# Shaping a nanobody against a Bacillales C2185-like domain

How does a nanobody hold a surface on which greasy side chains lie next to charges of both signs? The target, a C2185-like N-terminal domain-containing protein from Bacillales (possibly one domain of a longer chain), offers a site built from helix, strand and loop. A binder must cover its nonpolar patches without stranding the polar groups between them.

Target sequence: MSKYRCIIWGTGIDYDTHINLIKYQELIGDIEIVGVTSNQAIYQKVDQIPFISKQDLRNIEFDLLIVASRKFFLEIQKEAVSLGMDHENVVNIKIFSLPNFNIDKYMHIQKSKISIFSNNCWGGLNL

Starting nanobody: QVQLVESGGGLVQAGGSLRLSCAASGYTFSLNAMGWFRQAPGKEREGVAAMFLGGGETLYADSVKGRFTISRDKGKNTVYLQMDSLKPEDTATYYCAASSKSHLSRSADHWGQGTQVTVSS

The two are predicted to dock like this:
């Protein structure tokens, strides 16, 4: 199984609340955090992880964007898409709190749901 | 330059205990995480336990929770893995890993040579 290379967007309260769940996923080998970014222009390292500017995201090879902002998820997703990401590869950090969470299973379901909504525009309400 | 040296592996009966040690030397003040991974023949290296050196937080793989305990010497860069209630499934080469990040994964900056743990049924 391929490891998901991830960038975290947001370093505030939602990051602090969820980061240990992310560190667990790294320990078990399902993800690897390769960078952090934020809406703020000036940044310090968080947990000694490299800070990557939003404009440099397209120059970094990664698989998922983890959004650590429940309030601004849709806005950040839209901005990430404008920077070249597929919207199905932008996830809310709270998903790591799901019972028995597995990133491969989650992503399979999400890509199926997004394809249905994108192509048919009449699909069910699944969350 | 950081060097990691593991010790304490061996052969033990199921239900028994072992204690692994990992001594870090060299440029160790840059380390922010240390921990243990293991690899059985034909399998990928998997995470077992991690300790984040700033706050002392620990994490464990579900398969070892309640049986294994990671700890450290105060004032030294030595971490330990106390392994209790050992099972044949715990048989593997155990590797110490260290990182300059407060995260630990298979992409860690530094690795030890490994020590063999064999649990007989």
């Amino acid at each position: 199984m391929s490891k998901y290379r991830c960038i975290i967007w947001g370093t505030g309260i939602d990051y602090d609340t969820h980061i240990n769940l992310i560190k667990y996923q790294e320990l078990i080998g399902d993800i690897e955090i390769v960078g952090v970014t934020s809406n703020q222009a000036i940044y310090q390292k968080v947990d000694q992880i490299p800070f990557i500017s939003k404009q440099d995201l397209r120059n970094i090879e990664f698989d998922l964007l983890i959004v650590a902002s429940r309030k601004f998820f849709l806005e950040i997703q839209k901005e990430a898409v404008s920077l070249g990401m597929d919207h199905e590869n932008v996830v809310n950090i709270k998903i790591f709190s799901l019972p028995n969470f597995n990133i491969d299973k989650y992503m399979h379901i999400q890509k199926s749901k997004i394809s249905i909504f994108s192509n048919n525009c009449w699909g069910g309400l699944n969350l | 330059q950081v060097q990691l040296v593991e010790s304490g592996g061996g052969l033990v009966q199921a239900g028994g205990s072992l204690r692994l040690s990992c001594a870090a030397s060299g440029y160790t003040f840059s380390l922010n995480a240390m921990g243990w991974f293991r690899q059985a023949p034909g399998k990928e290296r998997e995470g077992v336990a991690a300790m984040f050196l700033g706050g002392g937080e620990t994490l464990y793989a579900d398969s070892v929770k309640g049986r294994f305990t990671i700890s450290r010497d105060k004032g030294k860069n030595t971490v330990y893995l106390q392994m209790d209630s050992l099972k044949p499934e715990d048989t593997a080469t155990y590797y110490c890993a260290a990182s300059s990040k407060s995260h630990l994964s298979r992409s860690a900056d530094h690795w030890g040579q490994g020590t063999q743990v064999t649990v007989s049924s």

All structures and effects on binding here come from a prediction model, not from measurement. Numbering is sequential along each chain and follows no antibody scheme.

In the starting model, CDR3 makes most of the contacts, with binder His103 lying among target Ile19, Lys23, Glu26, Ile33, Asp47 and Ile49. CDR2 and the framework meet the target helix from Asn20 to Leu27. Each step mutates the reference, the best design so far, and is compared with it.

## Step 1: S100E/L104Y/R106N

All three mutations lie in CDR3. Ser100 grazes target Gln48, and Leu104 brushes target Glu26 and Leu27. Arg106 hydrogen-bonds to the backbone of target Gly29 but sits near the like charge of target Lys3.

Predicted binding is sharply reduced, and the model cannot place the variant reliably. Any relief of charge repulsion appears to be outweighed, perhaps by the larger side chains at 100 and 104.

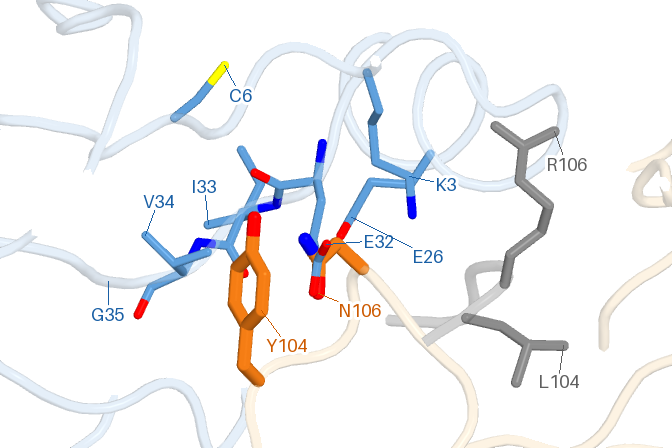
R106N and L104Y are overlaid on the reference pose near target Lys3, Glu26 and Glu32, with old side chains gray, new ones orange and target residues blue. Dashes in these pictures mark polar contacts in a single prediction; some don't hold up in repeat predictions, and the text doesn't count them.

## Step 2: E57V/S102F

Glu57 in CDR2 hydrogen-bonds to target Asn20. Ser102 in CDR3 rests against target Asp47, pairs backbones with it, and also hydrogen-bonds to target Lys23 and Gln48.

The modelled interface deteriorates greatly, leaving no dependable pose. Both replacements remove polar side chains, and a phenyl ring may not fit where the two backbones approach so closely.

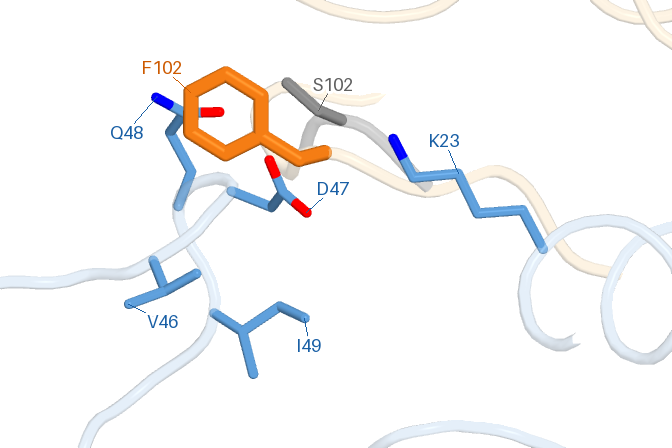
S102F is overlaid on the reference pose beside target Lys23, Asp47 and Gln48.

## Step 3: A50M/R106W/S107P

Ala50 in CDR2 lightly touches target Leu27, Arg106 bonds to target Gly29, and Ser107 hydrogen-bonds to target Lys3 and Glu32.

The calculation strongly disfavors the set, and its placement is uncertain. Proline lacks serine's hydroxyl and restricts the backbone, though the bulk of methionine or tryptophan could matter as much.

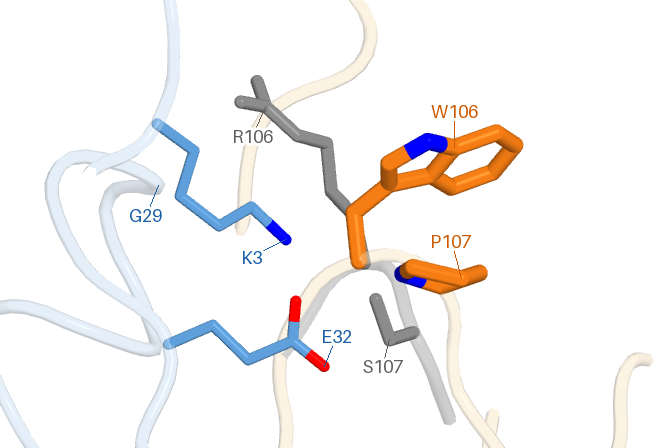
R106W and S107P are overlaid on the reference pose near target Lys3, Gly29 and Glu32.

## Step 4: N32T/F52L/L104V

Asn32 in CDR1 leans on target Gln48, Phe52 in CDR2 lies against target Lys23, and Leu104 skims target Glu26 and Leu27.

These mutations are predicted to impair binding severely, and no clear complex emerges. An aromatic face suits the hydrocarbon stem of lysine, so losing the ring is one plausible cause.

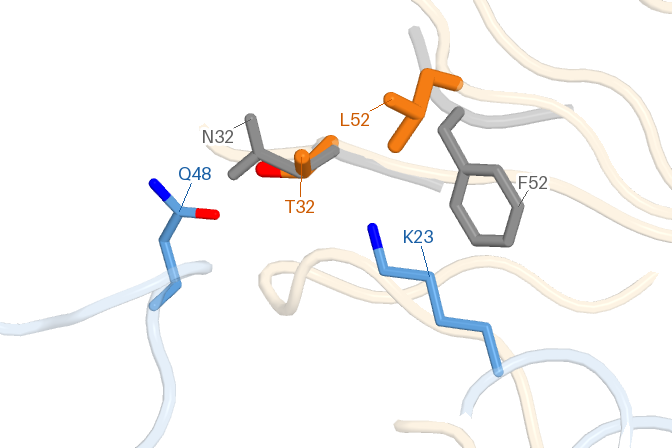
F52L and N32T are overlaid on the reference pose with target Lys23 and Gln48.

## Step 5: S102E/L104D

Two acids enter CDR3, replacing Ser102, which adjoins target Asp47, and Leu104, which brushes target Glu26.

Predicted binding falls steeply, and the pose becomes unreliable. Each new carboxylate would lie near a target carboxylate, making repulsion a reasonable suspect.

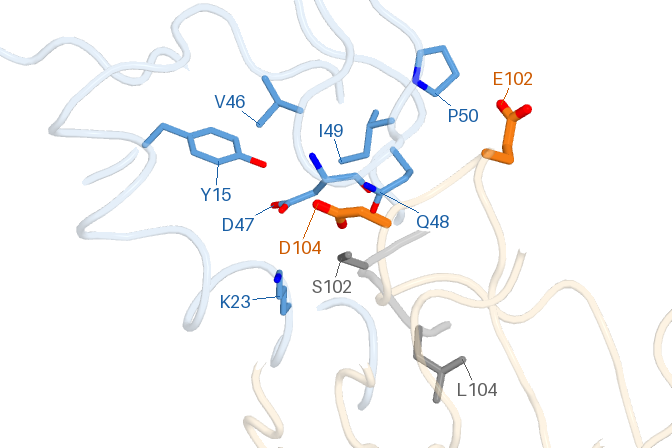
S102E and L104D are overlaid on the reference pose near target Lys23, Asp47 and Gln48.

## Step 6: S100D/S102L/S107A

Three CDR3 serines change: Ser100 near target Gln48, Ser102 against target Asp47, and Ser107, which bonds to target Lys3 and Glu32.

The modelled interface deteriorates badly, with no trustworthy arrangement. Neither leucine nor alanine can replace a hydroxyl's hydrogen bonds, which may explain part of the loss.

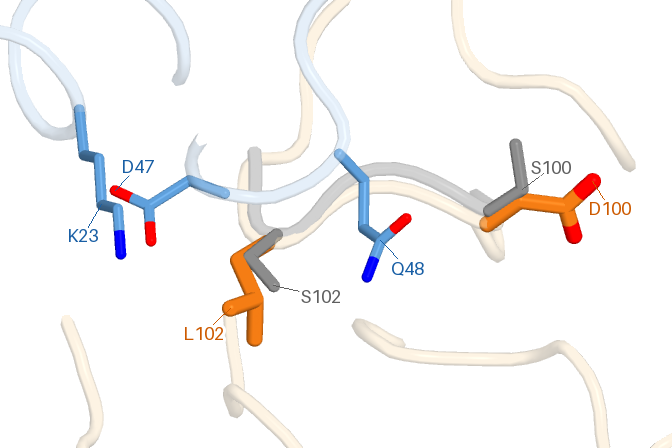
S102L and S100D are shown with target Lys23, Asp47 and Gln48.

## Step 7: S102P/L104P/S105R

Prolines replace Ser102, the backbone partner of target Asp47, and the lightly engaged Leu104. Arginine replaces Ser105, which rests on target Glu26.

The variant is heavily disfavored by the calculation and finds no settled position. Arginine could in principle pair with glutamate, but two prolines probably distort the loop around binder His103.

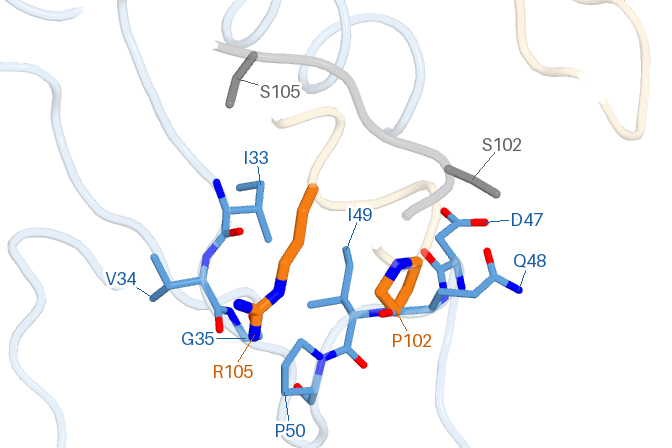
S105R and S102P are overlaid on the reference pose near target Ile33, Asp47 and Ile49.

## Step 8: S102G/S105I

Ser102 gives up the side chain that bonds to target Gln48, and Ser105, against target Glu26, becomes branched and nonpolar.

Predicted binding is much reduced, and the docking is doubtful. Glycine cannot crowd the site, so a looser loop or a poorly accommodated isoleucine is more likely responsible.

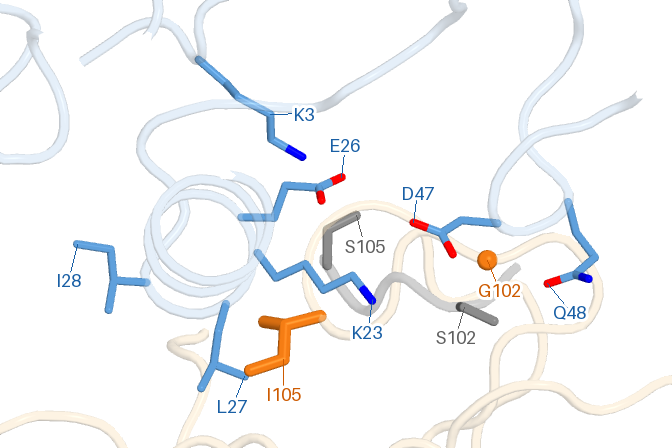
S102G and S105I are overlaid on the reference pose near target Lys23, Glu26 and Asp47.

## Step 9: L59A/S102L/S105R

Leu59 in CDR2 lies against target Lys23, while Ser102 and Ser105 meet target Asp47 and Glu26, respectively.

The combination is predicted to impair binding greatly, and the model settles on no pose. Alanine would cover less of the lysine, while both serine sites must absorb much larger groups.

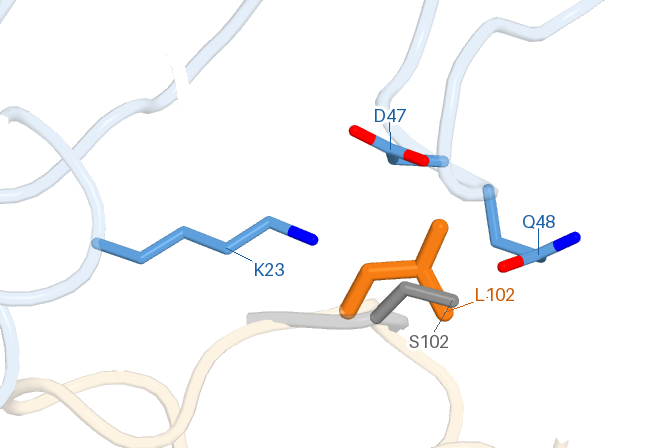
S102L is overlaid on the reference pose beside target Lys23, Asp47 and Gln48.

## Step 10: N32Y/L59F/S105Q

One residue grows in each CDR: Asn32 beside target Gln48, Leu59 beside target Lys23, and Ser105 beside target Glu26.

The modelled interface deteriorates sharply and loses its defined geometry. These positions already touch the target and may have little spare room.

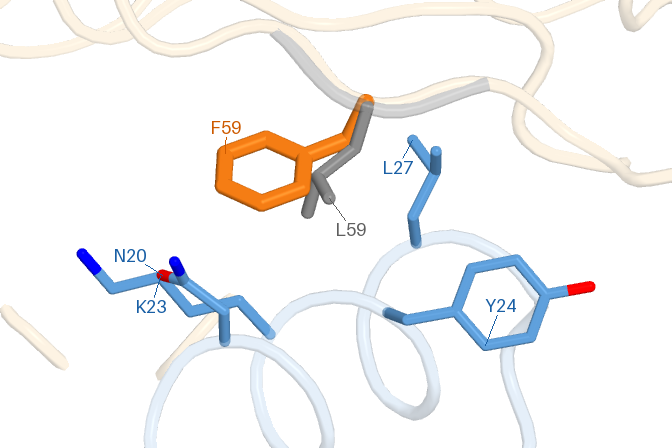
L59F is overlaid on the reference pose near target Asn20, Lys23, Tyr24 and Leu27.

## Step 11: E57K/L104A/S105N

Glu57, bonded to target Asn20, reverses its charge. Leu104 and Ser105, both near target Glu26, become alanine and asparagine.

The calculation disfavors this variant by a wide margin, without a credible pose. Lysine at 57 might repel target Lys23, although the CDR3 mutations cannot be excluded.

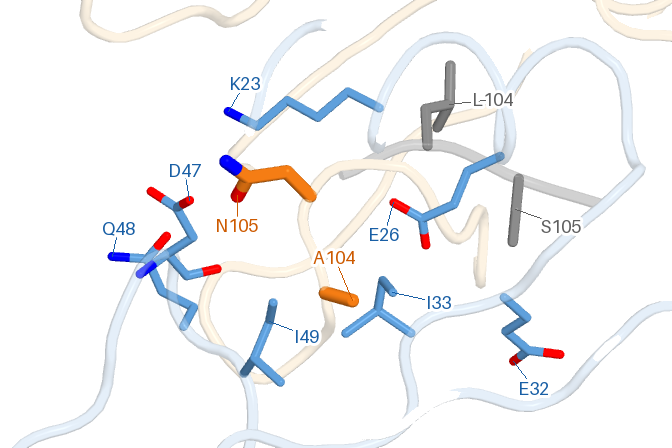
S105N and L104A are overlaid on the reference pose near target Lys23, Glu26 and Glu32.

## Step 12: A50G/S100N

Ala50 and Ser100 make only glancing contact, with target Leu27 and Gln48, respectively.

Predicted binding is greatly reduced, and the nanobody's placement is unresolved. Such light contacts do not explain the result. The starting design remains the reference.

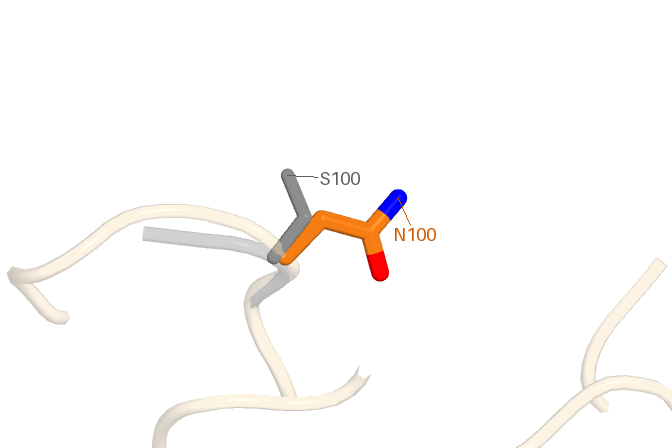
S100N is overlaid on the reference pose, with no target residue close enough to draw.

## Step 13: L31I/F52Y/K101M

Leu31 in CDR1 has no lasting target contact, and Phe52 lies against target Lys23. Lys101 in CDR3 skims target Ile33, Asp47, Gln48 and Pro50.

The modelled interface improves, and this variant becomes the reference. Met101 now nestles against target Ile49, Tyr52 keeps a ring on target Lys23, and Ile31 still makes no steady contact. Binder Glu57 loses its hydrogen bond to target Asn20.

Methionine offers lysine's flexible reach without the cost of burying a charge, which plausibly suits an isoleucine neighbor. Its contribution is not isolated from those of the other two mutations.

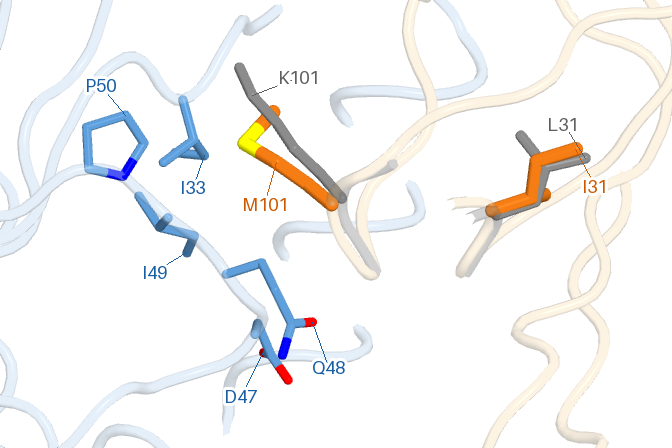
K101M and L31I are shown with target Ile33, Asp47, Gln48, Ile49 and Pro50.

## Step 14: E57F/R106T

In the new reference, Glu57 only grazes target Asn20. Arg106 rests on target Gly29 and hydrogen-bonds to the backbones of target Met1 and Gly29.

The pair is predicted to impair binding severely, leaving the pose in doubt. Phenylalanine removes a negative charge near target Lys23, and threonine may be too short to cover target Gly29. Neither mutation is kept.

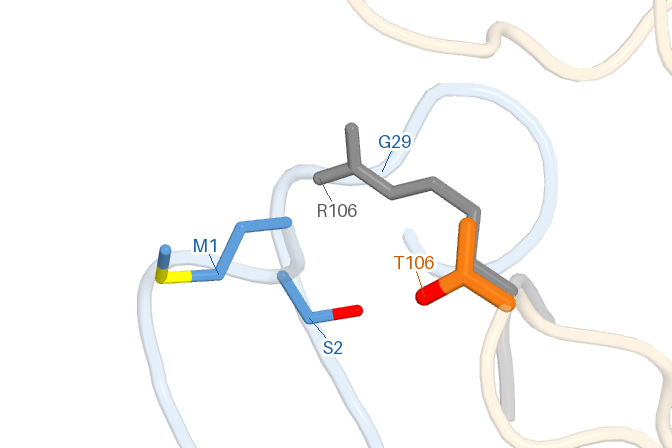
R106T is overlaid on the reference pose near target Met1, Ser2 and Gly29.

## Step 15: L53F/R106L

Leu53 in CDR2 makes no persistent target contact, while Arg106 holds its backbone hydrogen bonds to target Met1 and Gly29.

Predicted binding is improved, and both mutations join the reference. Leu106 lies against target Gly29 without those bonds, Phe53 has no steady contact, and binder Glu57 gains a salt bridge to target Lys23.

Arginine's hydrogen bonds thus appear dispensable. Leucine may cover the exposed glycine while removing a charge near target Lys3, or Phe53 may help by adjusting CDR2. Asparagine, tryptophan and threonine at 106 each came with different partners, so leucine's advantage over them is uncertain.

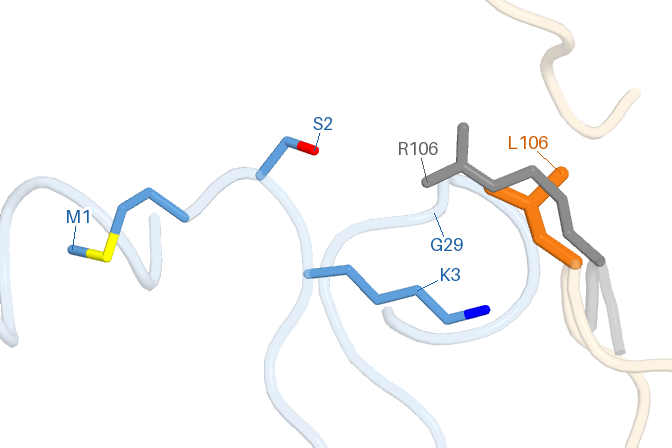
R106L is shown with target Met1, Ser2, Lys3 and Gly29.

## Step 16: H103L/S105V/S107D

His103 now hydrogen-bonds to target Tyr15, Glu26 and Asp47 while touching target Ile19, Lys23 and Ile49. Ser105 rests on target Glu26 and Glu32, and Ser107 bonds to the latter.

The modelled interface deteriorates drastically, with no reliable placement. Leucine cannot satisfy histidine's polar partners, and aspartate at 107 would probably repel target Glu32.

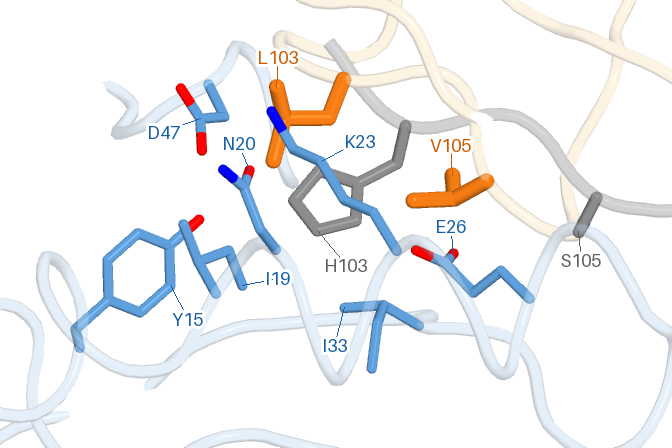
H103L and S105V are overlaid on the reference pose near target Tyr15, Ile19, Glu26 and Asp47.

## Step 17: S100R/H103F

Ser100 brushes target Gln48, and His103 sits in its pocket, bonded to target Tyr15, Glu26 and Asp47.

The calculation strongly disfavors the pair and yields no firm pose. Phenylalanine keeps a ring but lacks the nitrogens, suggesting that shape alone is insufficient, though the long arginine may also interfere.

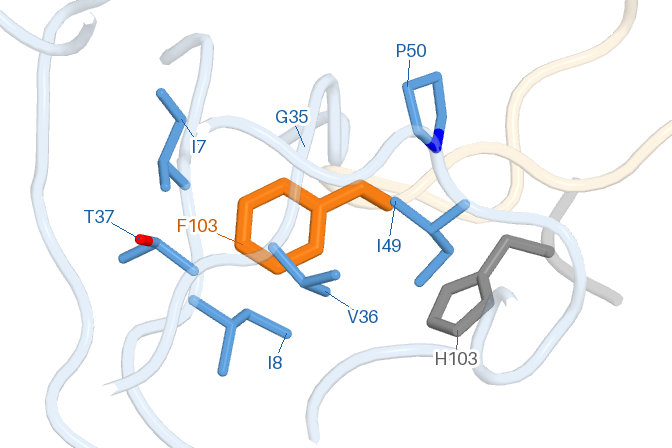
H103F is overlaid on the reference pose near target Ile7, Val36, Ile49 and Pro50.

## Step 18: L59E/S102T

Leu59 lies against target Lys23 and Tyr24. Ser102 rests on target Asp47 and bonds through its backbone to that residue and to target Lys23.

Predicted binding drops steeply, and the complex is poorly defined. Threonine retains the hydroxyl, but its branch may disturb the backbone pairing. Alternatively, glutamate may be a poor substitute for leucine's nonpolar cover.

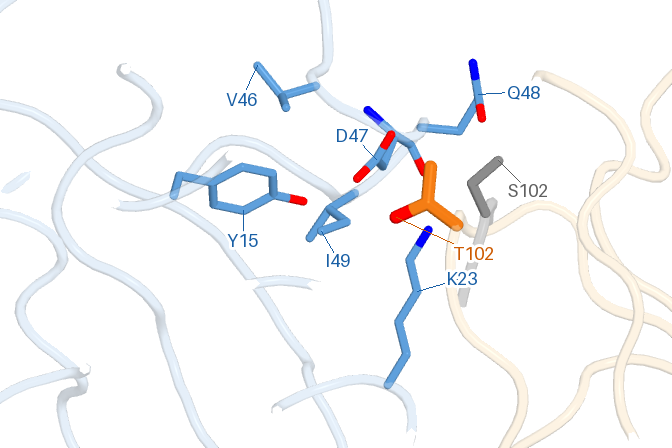
S102T is overlaid on the reference pose beside target Lys23, Asp47 and Gln48.

## What this target wants from a binder

The best design is the step 15 variant, L31I/F52Y/L53F/K101M/R106L. Its interface is confidently modelled, and its predicted binding is far better than that of the start.

Final nanobody: QVQLVESGGGLVQAGGSLRLSCAASGYTFSINAMGWFRQAPGKEREGVAAMYFGGGETLYADSVKGRFTISRDKGKNTVYLQMDSLKPEDTATYYCAASSMSHLSLSADHWGQGTQVTVSS

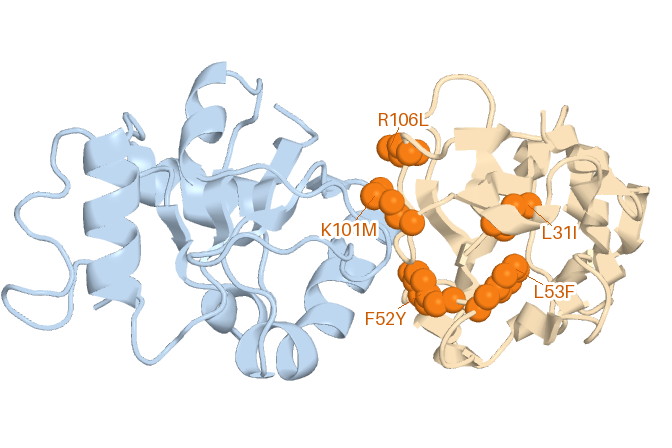
The whole final complex is shown with the target pale blue, the binder pale orange and the side chains that differ from the start as orange spheres.

The predictions favor a small, polar CDR3 center with nonpolar flanks. Binder Ser102 pairs backbones with target Asp47, and His103 supplies a hydrogen-bonding ring for the pocket lined by target Tyr15, Ile19, Glu26, Asp47 and Ile49. Serines at 105 and 107 meet the target's acidic Glu26 and Glu32 region. On the flanks, flexible, uncharged Met101 covers target Gln48 and Ile49, and Leu106 covers target Gly29.

Around target Lys23, the models favor an aromatic ring at binder position 52, leucine at 59 and an acid at 57. Binder Asn32 rests on target Gln48, while framework Asp62 and the Gly47 backbone hydrogen-bond to target Tyr24 and Leu27, respectively.

The calculations argue against acids next to the target's carboxylates, prolines in this stretch of CDR3, and replacement of its polar center. Even the lightly touching positions 50, 100 and 104 change only in disfavored variants. Because every step combines mutations, these preferences are inferences from groups of changes, and none is established for a single residue.